Greasing a Charged Groove: A Nanobody Against an Alba Protein

The target is the DNA/RNA-binding protein Alba from unclassified Methanomassiliicoccales, and the binder is a nanobody. The site poses a mixed chemical problem. Its middle is nonpolar, built from leucine, valine, proline, methionine and tyrosine, while acidic and basic side chains stand around it. A binder has to cover the greasy part without stranding charge, and meet the charged part with suitable partners. All structures and outcomes described here are computed, not measured, so whether any of these designs really binds is unknown.

Target sequence: MFEGNVMFVGKKPIMSYVLTAVPKLEELGGLTVRARGMSISKAVDIALILQDRYVKECHIDAIDIRTEVLDGENGEKVKVSSIEIRLSSPVTTAK
Starting nanobody sequence: EVQLVESGGGVVQPGGSLRLSCVASRIIKYIELGAWYRQTPGNQRDWLATITRAGDTGYADSVKGRFTVSRDNAKNTVYLQMNSLRPEDTALYYCRDYMTGYWGQGTLVTVSS

Predicted complex (target, then binder):
Amino acid sequence: MFEGNVMFVGKKPIMSYVLTAVPKLEELGGLTVRARGMSISKAVDIALILQDRYVKECHIDAIDIRTEVLDGENGEKVKVSSIEIRLSSPVTTAK
Amino acid sequence: EVQLVESGGGVVQPGGSLRLSCVASRIIKYIELGAWYRQTPGNQRDWLATITRAGDTGYADSVKGRFTVSRDNAKNTVYLQMNSLRPEDTALYYCRDYMTGYWGQGTLVTVSS
Repeated sequence: MFEGNVMFVGKKPIMSYVLTAVPKLEELGGLTVRARGMSISKAVDIALILQDRYVKECHIDAIDIRTEVLDGENGEKVKVSSIEIRLSSPVTTAK
Repeated sequence: EVQLVESGGGVVQPGGSLRLSCVASRIIKYIELGAWYRQTPGNQRDWLATITRAGDTGYADSVKGRFTVSRDNAKNTVYLQMNSLRPEDTALYYCRDYMTGYWGQGTLVTVSS
């Protein structure tokens, strides 16, 4: 799921994210891959598959990790780990 | 040099279906990461769907559930099956091979009553 140039990693297969990320990275010249908790390793895999196989000219510019505070089911505060991986690519002129 | 050739465009009524084909011009070259885009006058090309050689697919939200990308590796061809077509689907449709960067020349789809 995208919000601007930010892709949120959830339960879908890794390749589903990779394949939607390729056109977005090309269109915008940059993409941020964001994930929490158990999805963090998946976000790393997505970024590396993009760089190593499908968008070889892209660069991982920054990796930020944080603690986020979320509302739990009963309104209690829950701390989770999160990652943001910022990718950039040279923007190409379409056609 | 390698070229991609789209075909299958035409005029169809709303609710109708069309199947587009994209054939790589050089017989021994495989489309490793293929995609479909479309373009209306005055706008940039919009991504629709992507397919890997292994058959993994991804779709833009605007066409998910209506369009299906597929391929036949024996024919070096990528397809776009378009169902439940709407007037807003009227556009020039392009095939792309991401690994080579080449585009086809486009095939026109017109959805009108």

Binder residues are numbered sequentially along the chain. On the target, M15, L19, T20, V22, P23 and Y54 form most of the nonpolar surface, with E26, R53, E57 and K12 supplying charge. In the starting model, binder L33 (CDR1) packs on V22 and Y54, Y98 (CDR3) on V22, and framework W47 on T20 and P23. T50 and T52 (CDR2) lie against L19, and D56 (CDR2) against M15. Binder E32 (CDR1) forms a salt bridge with target R53, and binder R96 (CDR3) forms one with target E26. This design is the first reference.

Step 1 makes E32H/L33A/D56Y, two edits in CDR1 and one in CDR2. The combination is predicted to be strongly damaging, so the reference stays. In the reference these residues meet R53, the V22/Y54 surface and M15, respectively. The edited design has no reliably modeled placement, so its new contacts cannot be read. Cutting leucine down to alanine removes nonpolar surface, which may contribute, but the three edits cannot be separated.

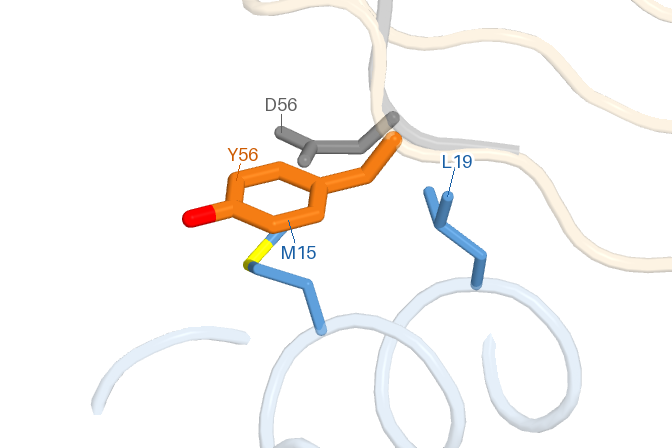
Close-up of D56Y laid onto the earlier design's pose, with the old side chain gray, the new one orange, and target residues M15 and L19 blue. In every panel, a dashed line is a polar contact in that particular model; the discussion ignores those that don't recur across predictions.

Step 2 makes E32Q/R96N, in CDR1 and CDR3. The calculation strongly disfavors the pair, and neither edit is kept. Both replace a charged side chain with a neutral one, where E32 had faced target R53 and R96 had faced target E26. Again the model settles on no dependable pose. Losing charge pairing is a plausible cause, though the result does not say which loss matters more.

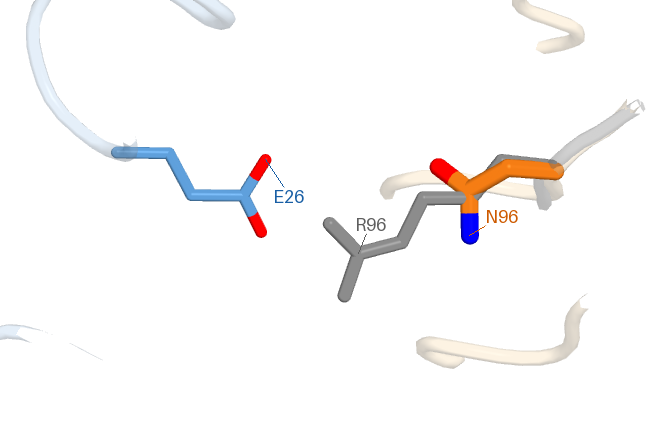
Close-up of R96N laid onto the earlier design's pose, with target residue E26.

Step 3 makes G101K, a single edit in CDR3. It is predicted to be advantageous and becomes part of the reference. Glycine had no steady contact with the target, whereas K101 forms a salt bridge with target E57. Nearby, Y98 now also packs on P23, and M99 packs on Y54. The likely reason is that a positive side chain suits this acidic edge of the site.

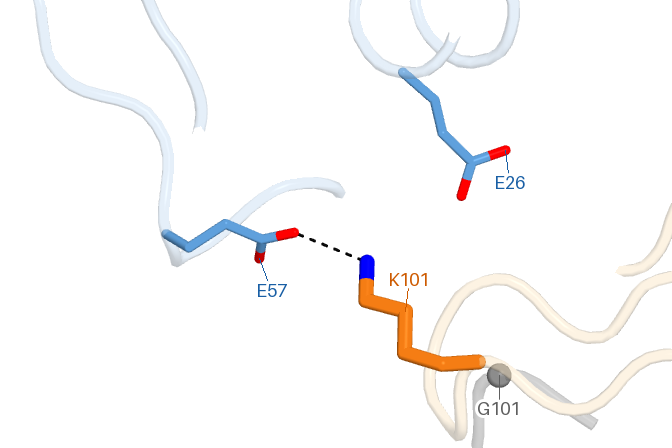
Close-up of G101K, with target residues E26 and E57.

Step 4 makes L33F, in CDR1. The calculation disfavors it, and L33 remains. Phenylalanine keeps the packing on V22 and Y54 and adds L19, so the contacts do not explain the loss. One possibility is that the larger ring fits less comfortably than leucine.

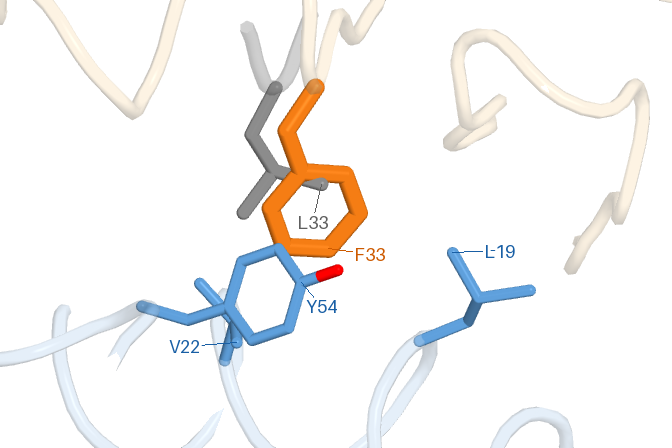
Close-up of L33F, with target residues L19, V22 and Y54.

Step 5 makes T50V/Y59G, both in CDR2. The pair is predicted to be tolerated, with no clear change, and the reference is left as it was. V50 packs on L19 just as T50 did. Y59 had only grazed T20, and G59 has no steady contact, so little seems to be lost at either position.

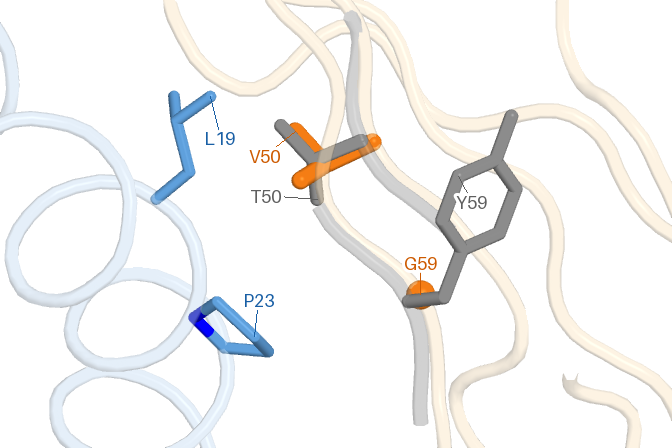
Close-up of T50V/Y59G, with target residues L19 and P23.

Step 6 makes D56N/Y59K in CDR2 and R96Y in CDR3. Together they are predicted to be strongly damaging, and none is carried forward. N56 keeps the slight touch on M15 and L19 that D56 had, while K59 loses the faint one on T20. Y96 hydrogen-bonds to target E26 and packs on it, and K101 gains a salt bridge to the same residue. Even so, the design falls well behind, perhaps because neutral tyrosine is a weaker partner for an acid than arginine. The contacts alone do not settle it.

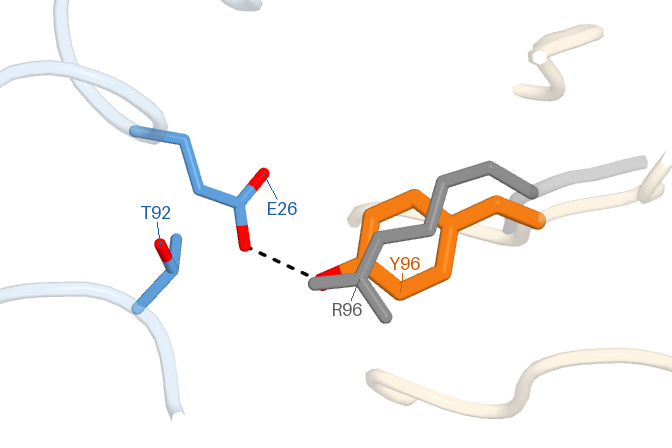
Close-up of R96Y, with target residues E26 and T92.

Step 7 makes D56F in CDR2 and R96Q/Y98F in CDR3. This set, too, is strongly disfavored by the calculation, and the reference holds. Before the edits, R96 pairs with target E26, and Y98 packs across V22, P23 and E26. Afterward the predicted arrangement is too uncertain to interpret. R96Q removes a positive charge facing an acid, a reasonable suspect, but the other edits may share the blame.

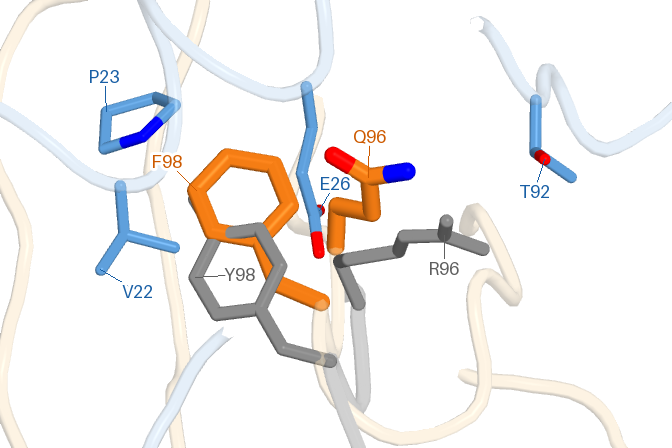
Close-up of Y98F/R96Q, with target residues V22, P23, E26 and T92.

Step 8 makes E32W in CDR1 and R96L/K101R in CDR3. The outcome is predicted to be strongly damaging, and all three are dropped. The first two edits put nonpolar side chains where charged ones had paired with target R53 and E26, while K101R keeps its positive charge. No trustworthy pose emerges. The mismatch between leucine and an acidic partner may matter, but this step cannot judge arginine at 101 on its own.

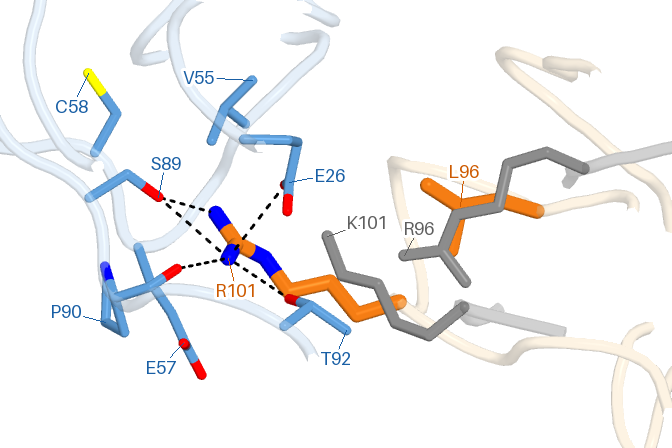
Close-up of K101R/R96L, with target residues E26, V55, E57, C58, S89, P90 and T92.

Step 9 makes E32K in CDR1 and Y98M in CDR3. The calculation finds the pair tolerated, about level with the reference, which does not change. K32 gives up the salt bridge with target R53, as expected when two positive charges face each other, and L33 loses its packing on V22. M98 still packs on V22 and P23. The bridge from E32 therefore does not look indispensable, at least alongside M98.

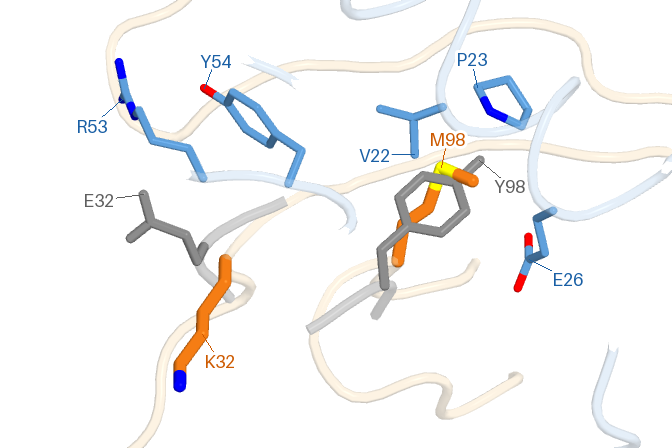
Close-up of Y98M/E32K, with target residues V22, P23, E26, R53 and Y54.

Step 10 makes G58F/Y59D, neighbors in CDR2. It is predicted to be strongly damaging, and G58 and Y59 stay. Both had made only slight contact, G58 with L19 and Y59 with T20. The edited interface cannot be placed with confidence. A large ring in place of glycine may simply need more room than this spot offers.

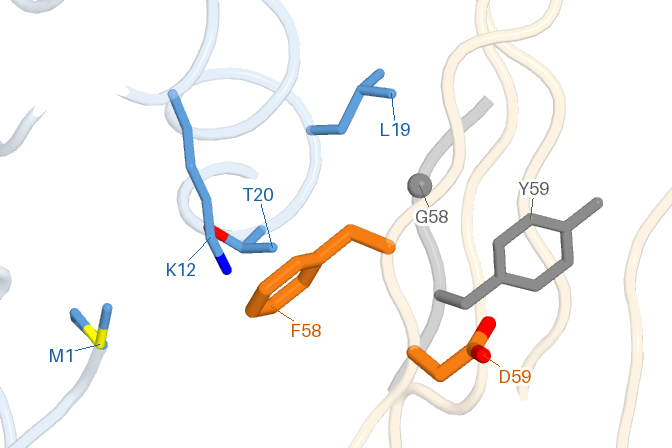
Close-up of G58F/Y59D, with target residues M1, K12, L19 and T20.

Step 11 makes T52A in CDR2 and K101Y in CDR3. The pair is disfavored by the calculation, so neither enters the reference. A52 still packs on L19, but Y101 has no steady contact where K101 had bridged to target E57, and M99 loses its packing on Y54. The missing positive charge is the more visible change, though the edits came together.

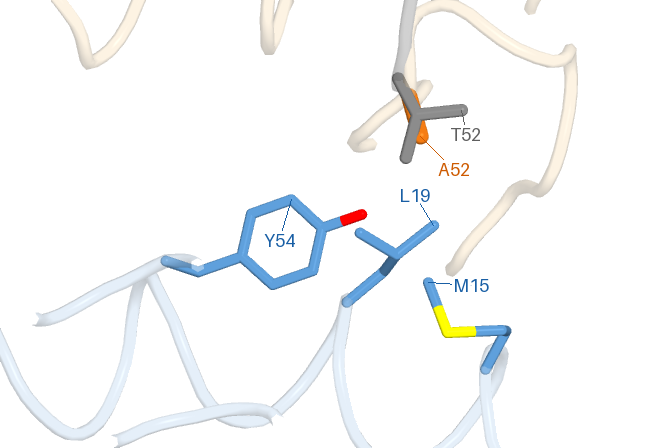
Close-up of T52A, with target residues M15, L19 and Y54.

Step 12 makes D56F in CDR2 and K101N in CDR3. Predicted to be strongly damaging, it leaves the reference untouched. F56 packs on M15 more firmly than D56 did. N101 trades the salt bridge with E57 for a hydrogen bond to the backbone of T93, and Y98 no longer packs on E26. A neutral side chain may not make up for the lost charge pairing, but D56F could also contribute.

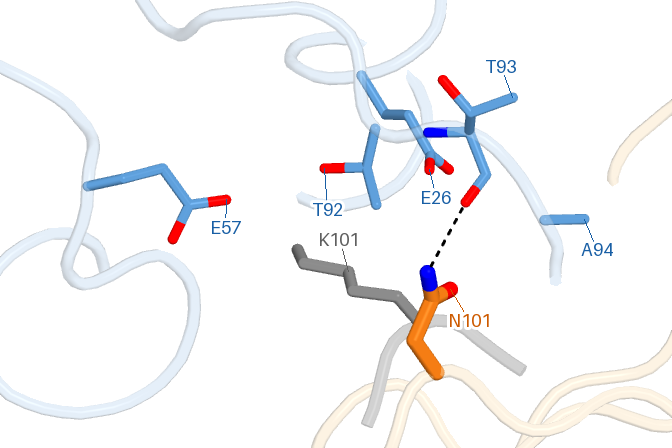
Close-up of K101N, with target residues E26, E57, T92, T93 and A94.

Step 13 makes Y59G in CDR2 and K101H in CDR3. The calculation disfavors the combination, and K101 is retained. G59 loses only a faint touch on T20, while H101 merely grazes E57 instead of forming a salt bridge. Since Y59G was tolerated alongside T50V, the histidine is the likelier source of the loss.

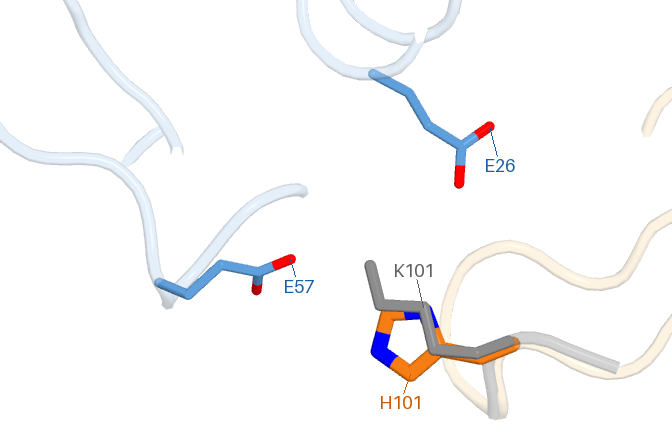
Close-up of K101H, with target residues E26 and E57.

Step 14 makes G58A/Y59D, again in CDR2. The pair is predicted to be advantageous, and both edits join the reference. A58 now packs on L19, which G58 had scarcely reached, and D59 has no steady contact. With D59 also present in step 10, the contrast lies at position 58: alanine is favored over phenylalanine there, probably because a small methyl adds nonpolar contact without much bulk.

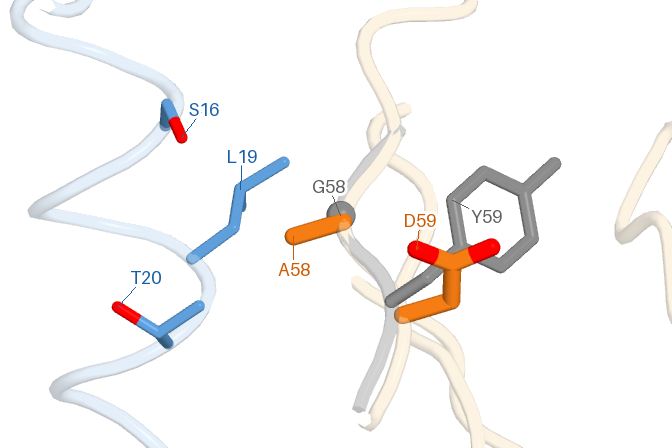
Close-up of G58A/Y59D, with target residues S16, L19 and T20.

Step 15 makes T57A in CDR2 and R96S in CDR3. It is strongly disfavored by the calculation, and the reference keeps T57 and R96. A57 retains the same light touch on L19, but S96 has no steady contact in place of the salt bridge to target E26. K101 also loses its bridge to E57, and binder K64 comes near target K12, a like-charge pairing. The loss of positive charge at 96 is the likeliest reason.

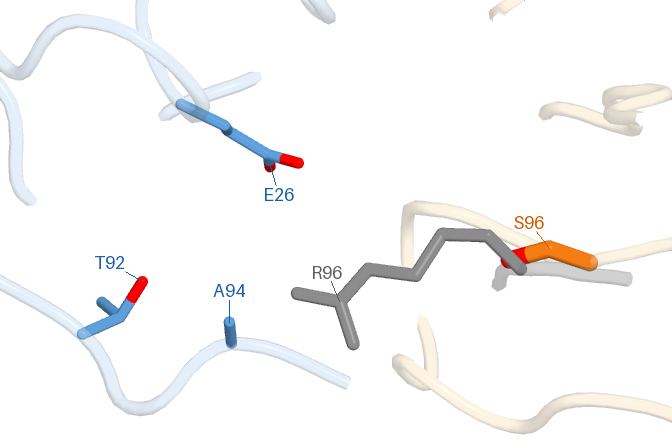
Close-up of R96S, with target residues E26, T92 and A94.

Step 16 makes T52N in CDR2 and Y98M/T100R in CDR3. Together they are predicted to be advantageous, and all three are carried forward. N52 keeps its packing on L19 and hydrogen-bonds to Y54. M98 packs on V22 and P23, while R100, like T100, has no steady contact. T50 gains a hydrogen bond to the backbone of L19, and A58 adds packing on T20, although K64 again sits near K12. The polar gain at 52 may help, but no single edit can claim the improvement.

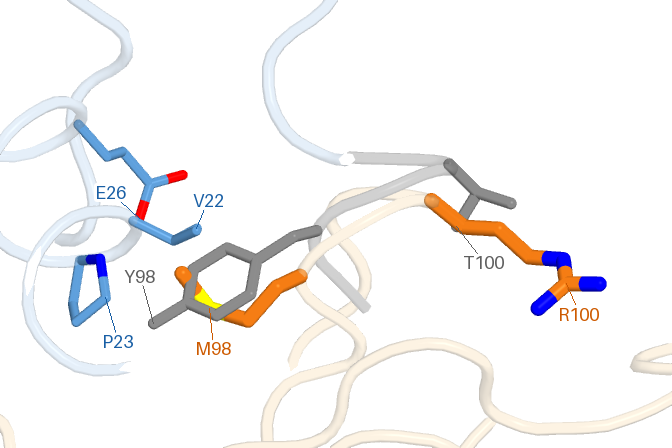
Close-up of Y98M/T100R, with target residues V22, P23 and E26.

Step 17 makes M98S, a single edit in CDR3. It is predicted to be damaging, and M98 stays. Serine only brushes V22, where methionine had packed on V22 and P23. Elsewhere, T50 loses its hydrogen bond to L19, N52 its packing on L19, and K101 its salt bridge with target E26. A small polar side chain probably covers this nonpolar surface too poorly.

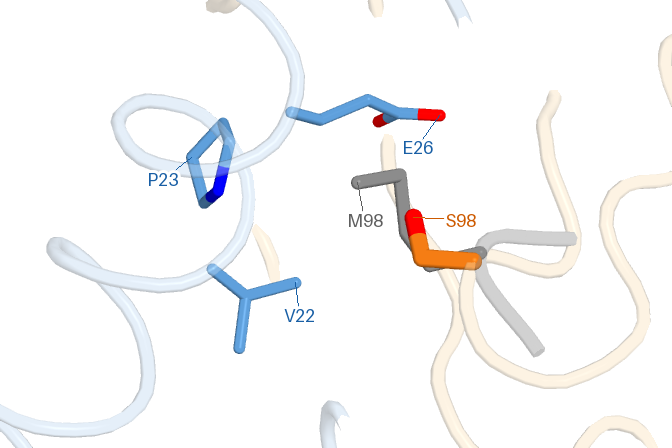
Close-up of M98S, with target residues V22, P23 and E26.

Step 18 makes L33F, now in the updated background. The calculation disfavors it once more, and L33 is kept. F33 again adds L19 to the packing on V22 and Y54, while T50 exchanges its packing on L19 for P23. As before, extra ring contact brings no predicted benefit, which is consistent with leucine being the better size here.

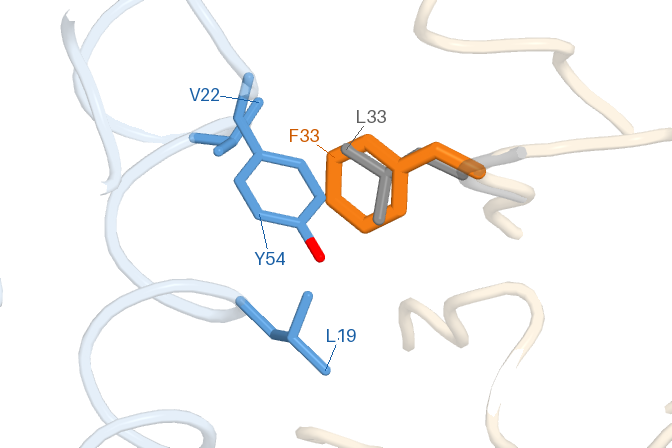
Close-up of L33F in the later reference, with target residues L19, V22 and Y54.

The best design is therefore the reference set at step 16. It carries T52N, G58A, Y59D, Y98M, T100R and G101K, and is predicted to be far better than the starting nanobody.

Final nanobody sequence: EVQLVESGGGVVQPGGSLRLSCVASRIIKYIELGAWYRQTPGNQRDWLATINRAGDTADADSVKGRFTVSRDNAKNTVYLQMNSLRPEDTALYYCRDMMRKYWGQGTLVTVSS

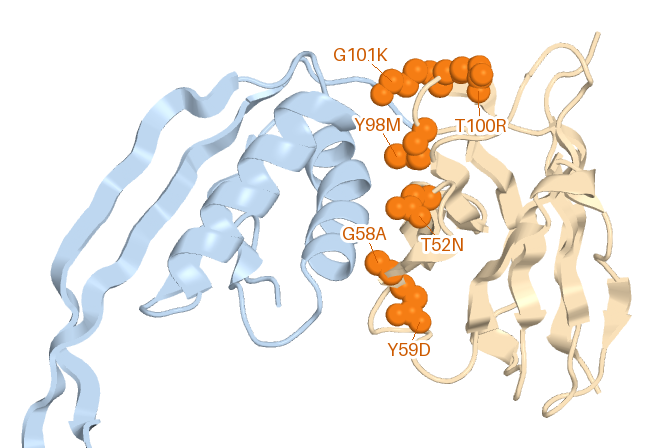
The whole final complex, with the target pale blue, the binder pale orange, and the side chains that differ from the start shown as orange spheres.

What does this target want from a binder? The predictions favor a nonpolar core edged with positive charge. At 33, leucine covers V22 and Y54, and phenylalanine is disfavored in both backgrounds tried. At 98, a sizable nonpolar side chain suits V22 and P23: methionine serves well, and serine does not. Framework W47, packing on T20 and P23, completes this center in the model, though it was never varied.

Along CDR2, the surface around L19 favors compact side chains. Alanine at 58 is preferred to phenylalanine, threonine or valine is acceptable at 50, and asparagine at 52 can add a hydrogen bond to Y54, although its own contribution was not isolated.

Toward target E26 and E57, the predictions favor arginine at 96 and lysine at 101. Every replacement of R96 tried was neutral and came with a large predicted loss, always in company with other edits. Tyrosine, asparagine and histidine at 101 also sit in disfavored combinations, while arginine there remains unresolved. The advice is to avoid giving up these positive charges, to avoid bulk at 58, and to avoid a small polar residue at 98. Positions 32 and 56 stay open: the salt bridge from E32 appears dispensable in one pairing, and edits at D56 were never tested alone.